The target is a DUF1311 domain-containing protein from Erythrobacteraceae.

Target sequence: MKSDKPEPQELVFRFERMGEPGRTICPDSTTTLDMNQCYADIATASDERRKRYFDAAIARETESAAETERMLGETEPDTQHIAQMRASETAFEAYREAECGAVWESWKTGTIRTIMALGCQIELTDRRTHTIWQNWLTYMDSTPPTLPEPMPSR

Starting binder, the first reference: MSKYELTEKQKADYFAFLKKKGFSSLIASGMIQQSVLYQKEKDDLDFSLSDLTSEELIELFSRIMGIAPP

Computed backbone of the complex, before any changes:
Amino acid sequence: MKSDKPEPQELVFRFERMGEPGRTICPDSTTTLDMNQCYADIATASDERRKRYFDAAIARETESAAETERMLGETEPDTQHIAQMRASETAFEAYREAECGAVWESWKTGTIRTIMALGCQIELTDRRTHTIWQNWLTYMDSTPPTLPEPMPSR
Amino acid sequence: MSKYELTEKQKADYFAFLKKKGFSSLIASGMIQQSVLYQKEKDDLDFSLSDLTSEELIELFSRIMGIAPP
Repeated sequence: MKSDKPEPQELVFRFERMGEPGRTICPDSTTTLDMNQCYADIATASDERRKRYFDAAIARETESAAETERMLGETEPDTQHIAQMRASETAFEAYREAECGAVWESWKTGTIRTIMALGCQIELTDRRTHTIWQNWLTYMDSTPPTLPEPMPSR
Repeated sequence: MSKYELTEKQKADYFAFLKKKGFSSLIASGMIQQSVLYQKEKDDLDFSLSDLTSEELIELFSRIMGIAPP
């Protein structure tokens, strides 16, 4: 079902409520090892999607900066916005590594350790991709975004 | 029905328990499926999981997953 574009806080709330009782995330998994691999594949795909959305965001800001340079007759491009976007992504990667590493350590034994750490990675990465989309890949008017709103992985 | 298959009520009750503990839906769904697969891999039950009350199931699976039972 296609919904109205919600306010950012409403979208976060809807993400938290999208799960359903009894939903099977990995329907083809027949062992706990299969489950771990399935979650690893989801995490990899989620991170690849984040990189695609970030690259698109950089491309859009690169074109915007080039247009501004042309309009103002400047000989030196202003790259500060792009530099801060890249710094933010580096900080996100460091934060995700630390946070999900702490989750990994908190679950030292047990069959669920891998799924806890990978779930942390998937969810932080999905939220980050949505933030990238919302901040850099939407328009202030009603122009449709060129990339779809990135819903949660699974 | 196999002895490792859960009823819809058991799945719903365990999911609700995990949500109350603060787990995301992604994690909670994975915990349910992983708990079932863990028991199946051990293959040491002399009863069907579906015969347990939800409280009994939650206690069993919480111990497997390393979380505090109710």

Every structure and every binding outcome below is a prediction drawn from modelled complexes of target and binder; none has been measured.

## Variant 1: L26→V and L37→A

Problem: Would L26→V and L37→A, both on the binder's helix 2, strengthen how the binder is predicted to grip the target?

Solution: No, the predicted grip is much weaker, and the reference stays as it was. In the reference, L26 nestles against the target's I25, Y39, I122 and E123, and its backbone hydrogen-bonds to Y39. L37 covers the target's S29, T30, T31 and M35. With both side chains trimmed, the model no longer settles on a definite placement. A likely reason is lost nonpolar bulk, though the two substitutions can't be separated.

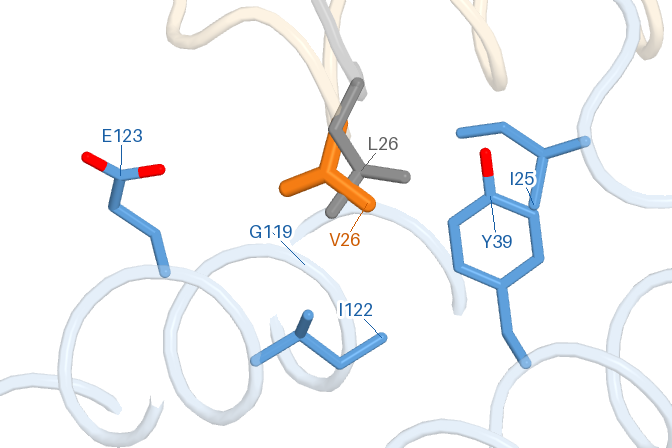
L26→V on the binder, with the old side chain in gray, the new one in orange and the target's I25, Y39, G119, I122 and E123 in blue. Dashes in these pictures mark polar contacts in a single prediction; the discussion ignores those that don't recur across predictions.

## Variant 2: F15→M, L26→Q and E41→N

Problem: Gain, loss or no change in predicted binding from F15→M on helix 1 together with L26→Q and E41→N on helix 2?

Solution: Loss, and a large one by prediction; the reference is kept. F15 rests on the target's E20 and P21, L26 sits in its nonpolar site, and E41 touches T31 and T32 while its side chain hydrogen-bonds to T32, backbone included. None of these contacts can be read reliably in the variant, whose placement is uncertain. Glutamine's polarity probably suits the greasy surroundings of L26 poorly, but any of the three could be responsible.

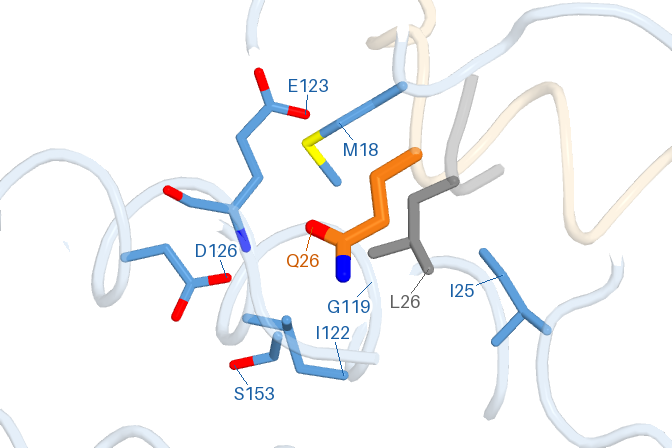
L26→Q on the binder, beside the target's M18, I25, G119, I122, E123, D126 and S153.

## Variant 3: S24→R, L26→Q and G66→W

Problem: Does the set S24→R, L26→Q and G66→W improve predicted binding, or is it a liability? Positions 24 and 66 lie in loops, and 26 on helix 2.

Solution: It's a liability, with predicted binding far below the reference, which remains in place. S24 hydrogen-bonds to the target's E123, L26 fills its usual site, and G66 makes only slight contact with W107. The variant yields no dependable arrangement. Arginine's charge is opposite to that of E123, so charge alone offers no explanation at 24; polar glutamine at 26 is again a plausible problem, not a proven one.

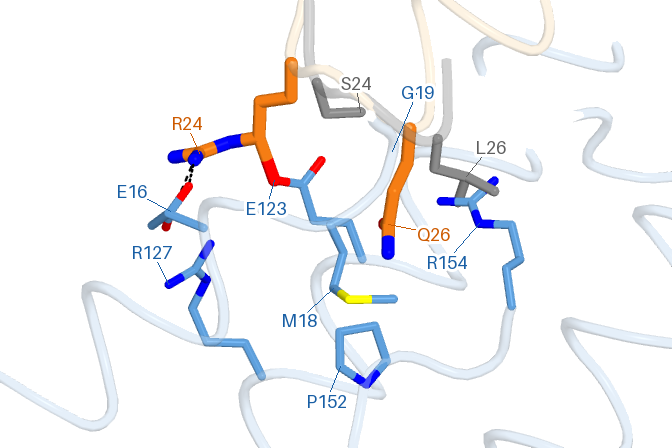
S24→R and L26→Q on the binder, near the target's E16, M18, G19, E123, R127, P152 and R154.

## Variant 4: L26→H and I27→W

Problem: What verdict would you give the neighbouring helix 2 substitutions L26→H and I27→W for binding the target?

Solution: Unfavourable; predicted binding drops sharply, and the reference is unchanged. Beside L26, the reference's I27 lies against the target's I115, M116 and G119. Once both residues change, the model loses confidence in where the binder sits. Histidine is more polar than leucine and tryptophan far larger than isoleucine, so a poor fit in this nonpolar area is a reasonable inference. Which residue matters more is unknown.

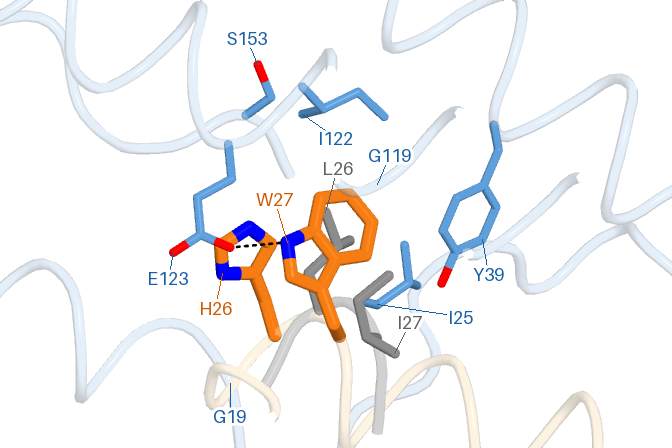
L26→H and I27→W on the binder, with the target's G19, I25, Y39, G119, I122, E123 and S153.

## Variant 5: S29→D, D44→I and D51→E

Problem: Would S29→D on helix 2, with the loop substitutions D44→I and D51→E, strengthen the predicted grip on the target?

Solution: No, predicted binding stays roughly where it was, so the three are not carried forward. S29 touches the target's I25, and D29 does the same. Positions 44 and 51 have no lasting contact with the target before or after. Elsewhere, L26 loses its touch on I25 and I27 its touch on I115. The likely reason for the flat result is that two of the three sites lie away from the interface.

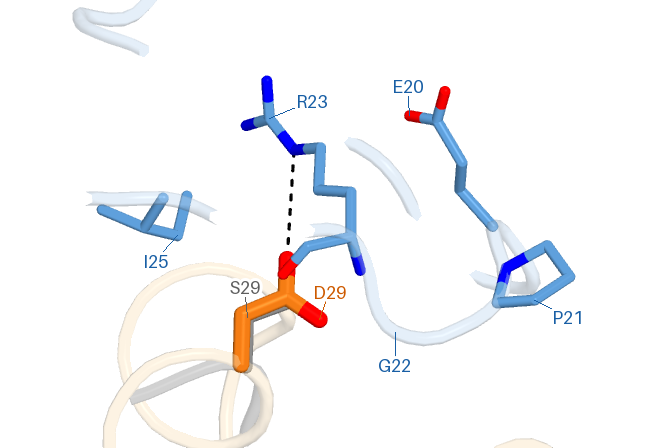
S29→D on the binder, with the target's E20, P21, G22, R23 and I25.

## Variant 6: G30→A and Q34→M

Problem: Gain, loss or no change in predicted binding from G30→A and Q34→M, one helical turn apart on helix 2?

Solution: Gain, a clear one by prediction, and both substitutions enter the new reference. G30 offers only a backbone hydrogen bond to the target's Y39; A30 instead rests a small side chain on that ring. M34 keeps Q34's contacts with T32, M35 and I112 and adds I115. Swapping a polar side chain for a nonpolar one probably suits this surface. The binder's K19 also forms a salt bridge with the target's E16, while F15, L26 and I27 each lose a contact. The pair shares the credit.

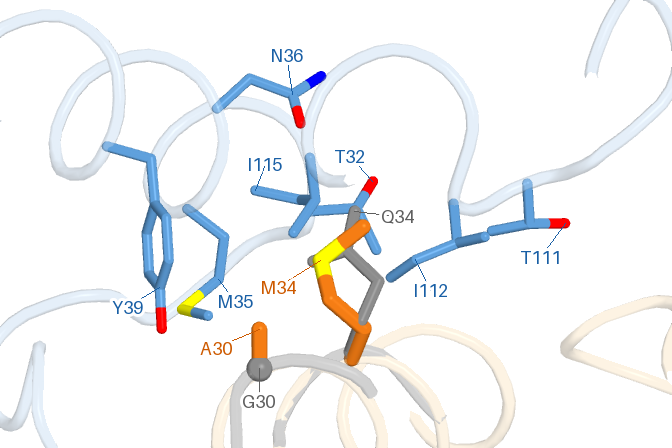
G30→A and Q34→M on the binder, with the target's T32, M35, N36, Y39, T111, I112 and I115.

## Variant 7: A30→S and L37→F

Problem: Does the helix 2 pair A30→S and L37→F improve predicted binding, or is it a liability?

Solution: It's a liability, and a large one by prediction; the reference keeps A30 and L37. The contacts at the two sites don't show why. S30 still touches the target's Y39 and adds a hydrogen bond to it, while F37 keeps T30, T31 and M35 and adds S29. Losses appear elsewhere: the binder's S25, S29 and I64 give up hydrogen bonds to the target's E16, R23 and T111. Whether those account for so big a drop is unclear.

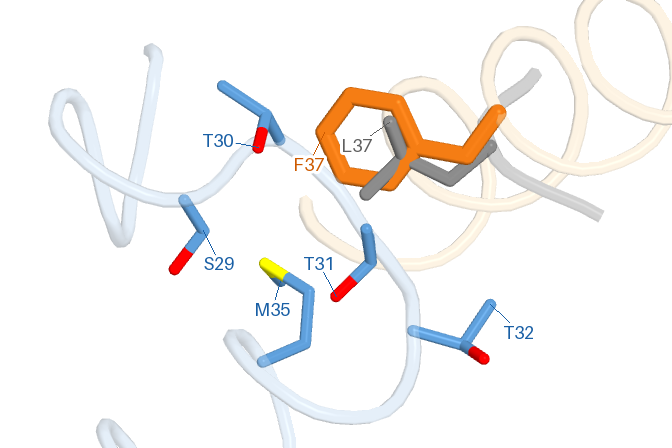
L37→F on the binder, with the target's S29, T30, T31, T32 and M35.

## Variant 8: L6→F, S25→D and I32→L

Problem: What verdict would you give L6→F in the N-terminal loop, with S25→D and I32→L on helix 2, for binding the target?

Solution: Unfavourable; predicted binding is far lower, and the reference stands. S25 hydrogen-bonds to the target's E16 and to the backbone of R17, whereas D25 has no lasting contact. Positions 6 and 32 have none in either model. The whole binder shifts, and K19 loses its salt bridge with E16. Negative D25 would be unwelcome near negative E16, which may explain the lost contact there, but not necessarily the whole drop.

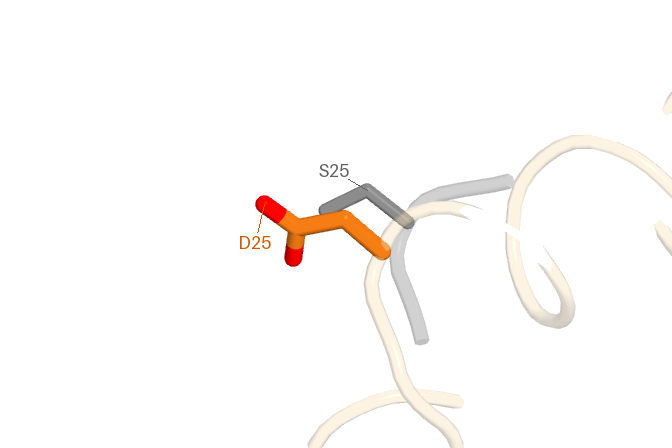
S25→D on the binder, with the old binder laid onto the new pose and no target residue close enough to be drawn.

## Variant 9: L6→F, K11→A and S25→D

Problem: Would L6→F, K11→A on helix 1 and S25→D strengthen the predicted grip on the target?

Solution: Yes, predicted binding improves, and all three join the reference. F6 now pairs backbone to backbone with the target's F13, and A11 rests on F13, where K11 had only grazed G22. D25 again gives up the serine's hydrogen bonds, and K19 its salt bridge, as the binder shifts. Small, nonpolar alanine plausibly sits better beside F13 than charged lysine. L6→F and S25→D also occur in the previous variant, so they don't guarantee either result.

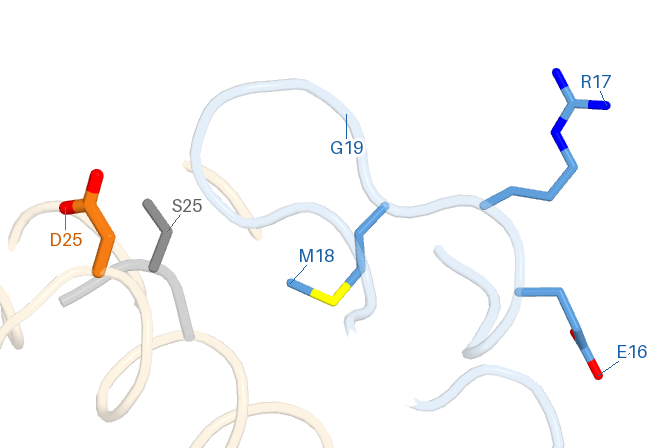
S25→D on the binder, with the target's E16, R17, M18 and G19.

## Variant 10: Q33→N and L37→F

Problem: Gain, loss or no change in predicted binding from the helix 2 substitutions Q33→N and L37→F?

Solution: No change to speak of, by prediction, so the reference retains Q33 and L37. Q33's side chain hydrogen-bonds to the backbone of the target's C26 and S29; the shorter N33 loses both bonds but still touches M35. F37 reaches more of the target than L37 did, adding S29, T32 and M35 to T30 and T31. These gains may offset the losses. Phenylalanine at 37 is therefore not ruinous in every setting.

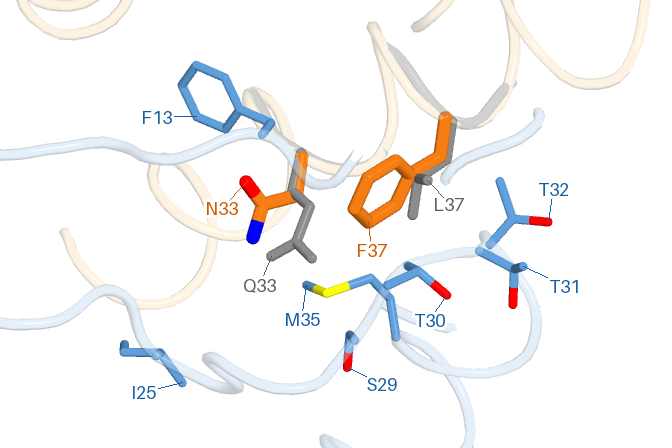
Q33→N and L37→F on the binder, with the old binder laid onto the new pose and the target's F13, I25, S29, T30, T31, T32 and M35.

## Variant 11: F6→L, L26→I and Q33→D

Problem: Does the set F6→L, L26→I and Q33→D improve predicted binding, or is it a liability?

Solution: It's a liability, with a large predicted drop; the reference is untouched. It has F6 paired with the target's F13 through their backbones, L26 against Y39, I122 and E123, and Q33 bonded to the backbone of C26 and S29. The variant's placement is too uncertain to show what replaces them. Isoleucine is as nonpolar as leucine but differently shaped, so fit at 26 may matter as well as greasiness. The three effects remain entangled.

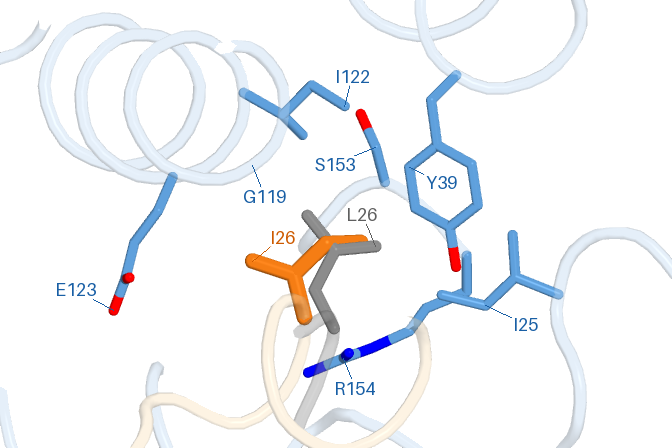
L26→I on the binder, with the target's I25, Y39, G119, I122, E123, S153 and R154.

## Variant 12: E8→L, I27→L and Y38→W

Problem: What verdict would you give E8→L on helix 1, with I27→L and Y38→W on helix 2, for binding the target?

Solution: Unfavourable; predicted binding falls a long way, and nothing is carried forward. In the reference, E8 pairs with the target's L11 through backbone atoms, I27 lies on I115 and M116, and Y38 rests on T111. The variant has no trustworthy placement. Tryptophan's extra size could crowd the spot beside T111, but this is only one possibility among three substitutions.

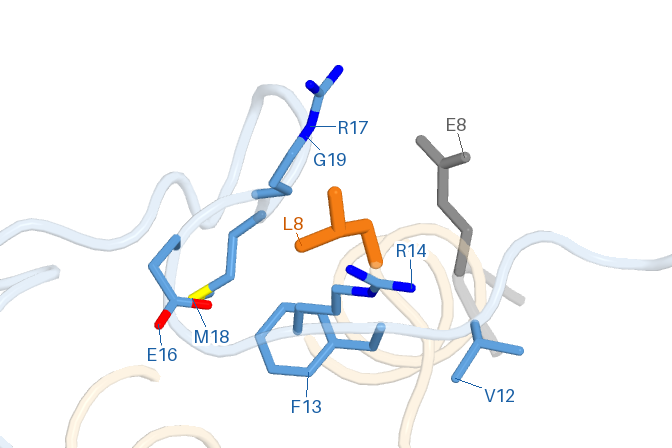
E8→L on the binder, laid onto the earlier design's pose, with the target's V12, F13, R14, E16, R17, M18 and G19.

## Variant 13: T7→V, Y38→H and E41→A

Problem: Would T7→V in the N-terminal loop, with Y38→H and E41→A on helix 2, strengthen the predicted grip on the target?

Solution: No, it is predicted to weaken the grip severely, so the reference stays. T7 touches the target's E10, Y38 touches T111, and E41's side chain hydrogen-bonds to T32, both side chain and backbone. No clear binding arrangement emerges from the variant. Alanine has no polar group to replace glutamate's hydrogen bonds, a likely contributor, though its two companions may also matter.

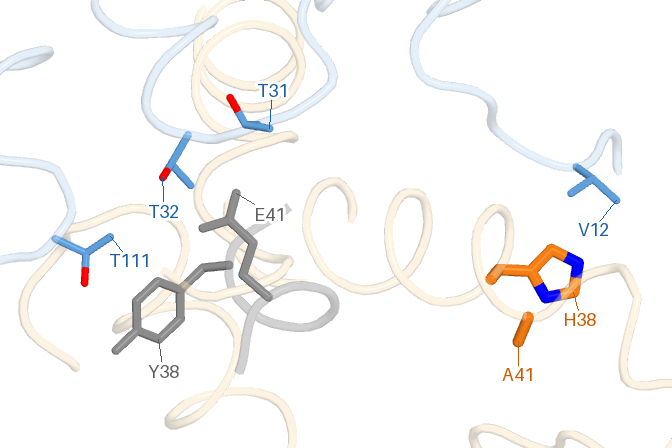
Y38→H and E41→A on the binder, laid onto the earlier design's pose, with the target's V12, T31, T32 and T111.

## Variant 14: F6→L, L26→G and L37→Q

Problem: Gain, loss or no change in predicted binding from F6→L, L26→G and L37→Q?

Solution: Loss, again large by prediction, and the reference is retained. Here L26 covers the target's Y39, I122 and E123, L37 covers T30 and T31, and F6 holds its backbone pairing with F13. The model can't place the variant with confidence. Glycine leaves no side chain to fill the site at 26, which probably hurts, but the separate contributions can't be read.

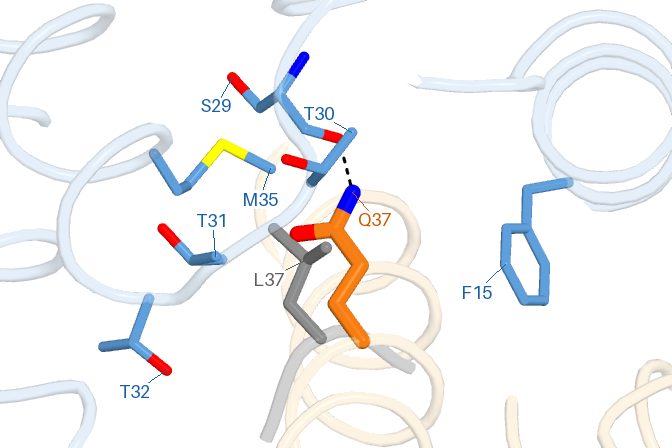
L37→Q on the binder, with the target's F15, S29, T30, T31, T32 and M35.

## Variant 15: M1→N, F15→P and E41→K

Problem: Does the set M1→N, F15→P and E41→K improve predicted binding, or is it a liability?

Solution: It's a liability; predicted binding falls far below the reference, which is kept. M1 has no lasting contact in either model. F15 leaves the target's P21 and G22, and P15 meets M18 instead. E41 loses everything it had at T32, and Y38 comes away from T111 as the binder shifts. Lysine reverses glutamate's charge, a plausible reason for the lost T32 contacts, but F15→P may contribute just as much to the drop.

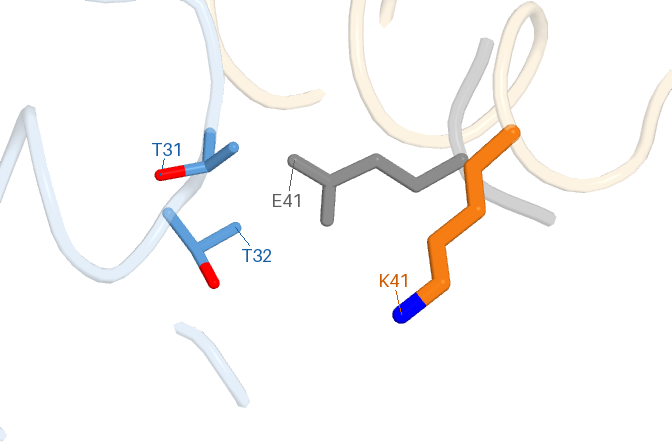
E41→K on the binder, with the target's T31 and T32.

## Variant 16: S24→F and E41→Q

Problem: What verdict would you give S24→F in the loop before helix 2, with E41→Q near that helix's far end, for binding the target?

Solution: Unfavourable; predicted binding goes down steeply, and the reference keeps S24 and E41. S24 hydrogen-bonds to the target's E123, and E41 to T32. The variant's pose can't be trusted, so the fate of each bond is unknown. Phenylalanine's side chain can't hydrogen-bond as serine's can, which may weaken the hold at E123. Glutamine is polar but uncharged, and its share of the loss is unresolved.

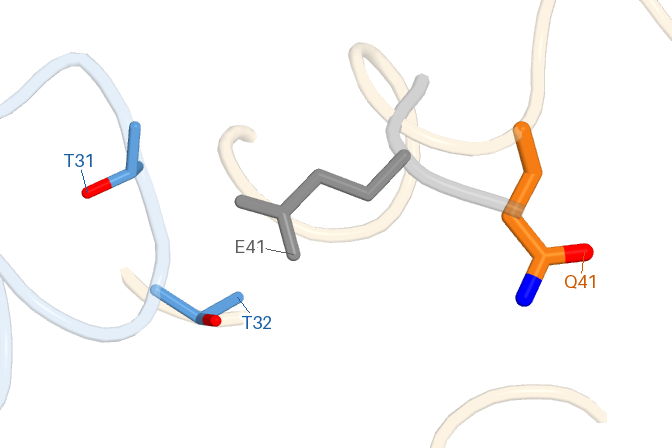
E41→Q on the binder, laid onto the earlier design's pose, with the target's T31 and T32.

## Variant 17: F6→L, D25→S and I27→V

Problem: Would F6→L, D25→S and I27→V strengthen the predicted grip on the target?

Solution: No, the predicted grip is far weaker, and the reference is unchanged. L6 lacks F6's backbone pairing with the target's F13, and S25 makes no lasting contact, just like D25. V27 only lightly meets I115, M116, G119 and E123. The binder shifts: A30 gains I115, but L26 loses E123, Y38 loses T111, and E41 loses one of its bonds to T32. Smaller valine probably fills the space at 27 less well, one possible factor among three.

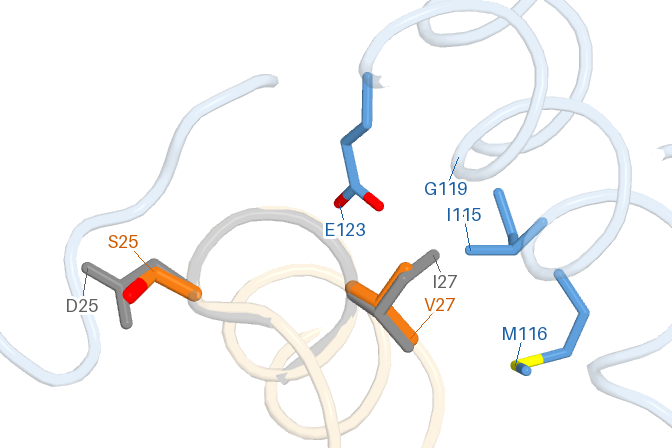
D25→S and I27→V on the binder, with the target's I115, M116, G119 and E123.

## Variant 18: F6→V, I32→L and K40→E

Problem: Gain, loss or no change in predicted binding from F6→V, with I32→L and K40→E on helix 2?

Solution: Gain, a clear one by prediction; all three substitutions become part of the reference. V6 preserves the backbone pairing with the target's F13, and L32 moves from F13 to M18. K40 has no lasting contact, while E40 forms a salt bridge with R14, a natural match of opposite charges. L26, A30 and M34 add contacts with I25, I115 and T111, though F23 loses M116. The salt bridge is an attractive explanation, but the credit belongs to the set.

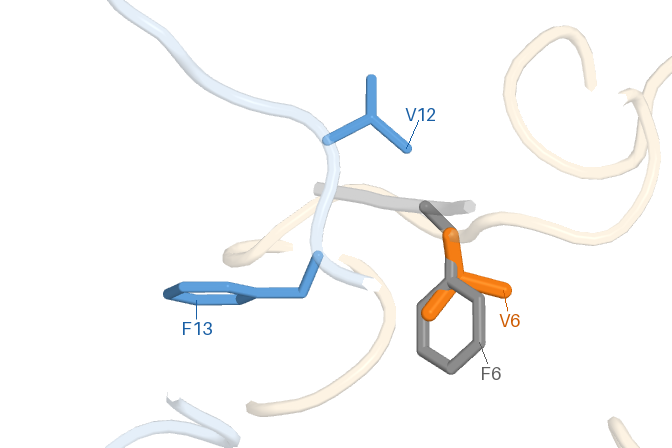
F6→V on the binder, with the target's V12 and F13.

## Variant 19: I27→L and E41→I

Problem: Does the helix 2 pair I27→L and E41→I improve predicted binding, or is it a liability?

Solution: It's a liability, with a large predicted loss, so I27 and E41 stay. L27 keeps I27's contacts with the target's I115 and M116. I41, however, loses E41's contacts with T31 and T32, including both hydrogen bonds. Contacts by E5, V6 and L26 with V12, F13 and E123 also vanish, despite a new salt bridge from D25 to R154. A nonpolar side chain can't replace glutamate's bonds, which makes position 41 the likelier culprit without proving it.

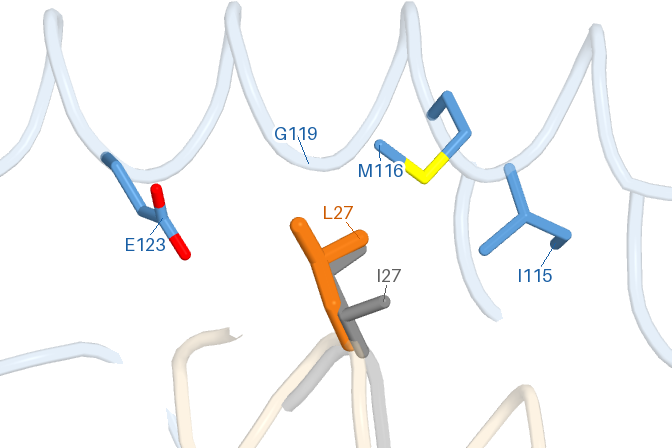
I27→L on the binder, with the target's I115, M116, G119 and E123.

## The best design and what the target wants

The best predicted design is the reference left by variant 18. It differs from the start by L6→V, K11→A, S25→D, G30→A, I32→L, Q34→M and K40→E, and its predicted binding is far better.

Final binder: MSKYEVTEKQAADYFAFLKKKGFSDLIASAMLQMSVLYQEEKDDLDFSLSDLTSEELIELFSRIMGIAPP

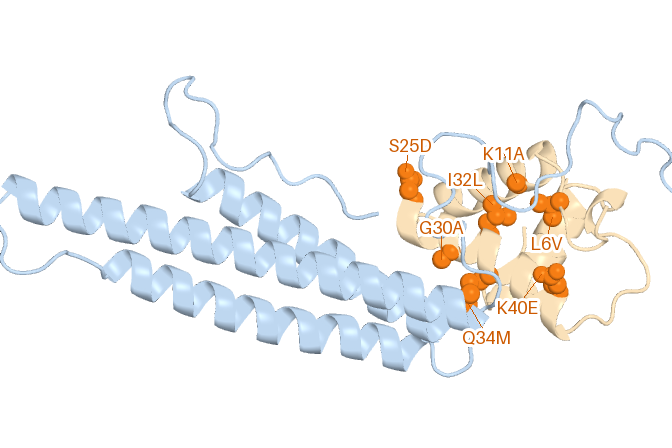
The whole final complex, with the target in pale blue, the binder in pale orange and the side chains that differ from the start as orange spheres.

Problem: What does this target want from a binder?

Solution: The predictions favor a helix 2 with a nonpolar face and a few well-placed polar groups. L26 and I27 sit at its heart, against the target's I25, Y39, I122, I115 and M116. Every replacement at either site comes with a large predicted loss, even nonpolar ones, so the advice is to keep both, though each was always changed with something else. Small A30 beside Y39 and nonpolar M34 over T32, M35, T111 and I112 belong to improved designs. At 37, leucine is the safe choice: phenylalanine is neutral in one pair and part of a large loss in another.

E41 deserves the same care. Its hydrogen bonds to T32 accompany every good design, and asparagine, alanine, lysine, glutamine and isoleucine all appear only in much weaker variants. S24, facing E123, is also best left alone, since arginine and phenylalanine both occur in large losses. Q33 is less strict: asparagine is tolerated beside F37, while aspartate appears only in a failing set. Near R14, a negative side chain such as E40 is a sensible match.

At the N-terminal end, backbone pairing with F13 and a small A11 accompany the gains, and both phenylalanine and valine at 6 allow that pairing. The main things to avoid are polar or oversized residues at 26 and 27, and loss of the glutamate at 41. Because substitutions came in groups, these are leanings of the predictions, not isolated effects.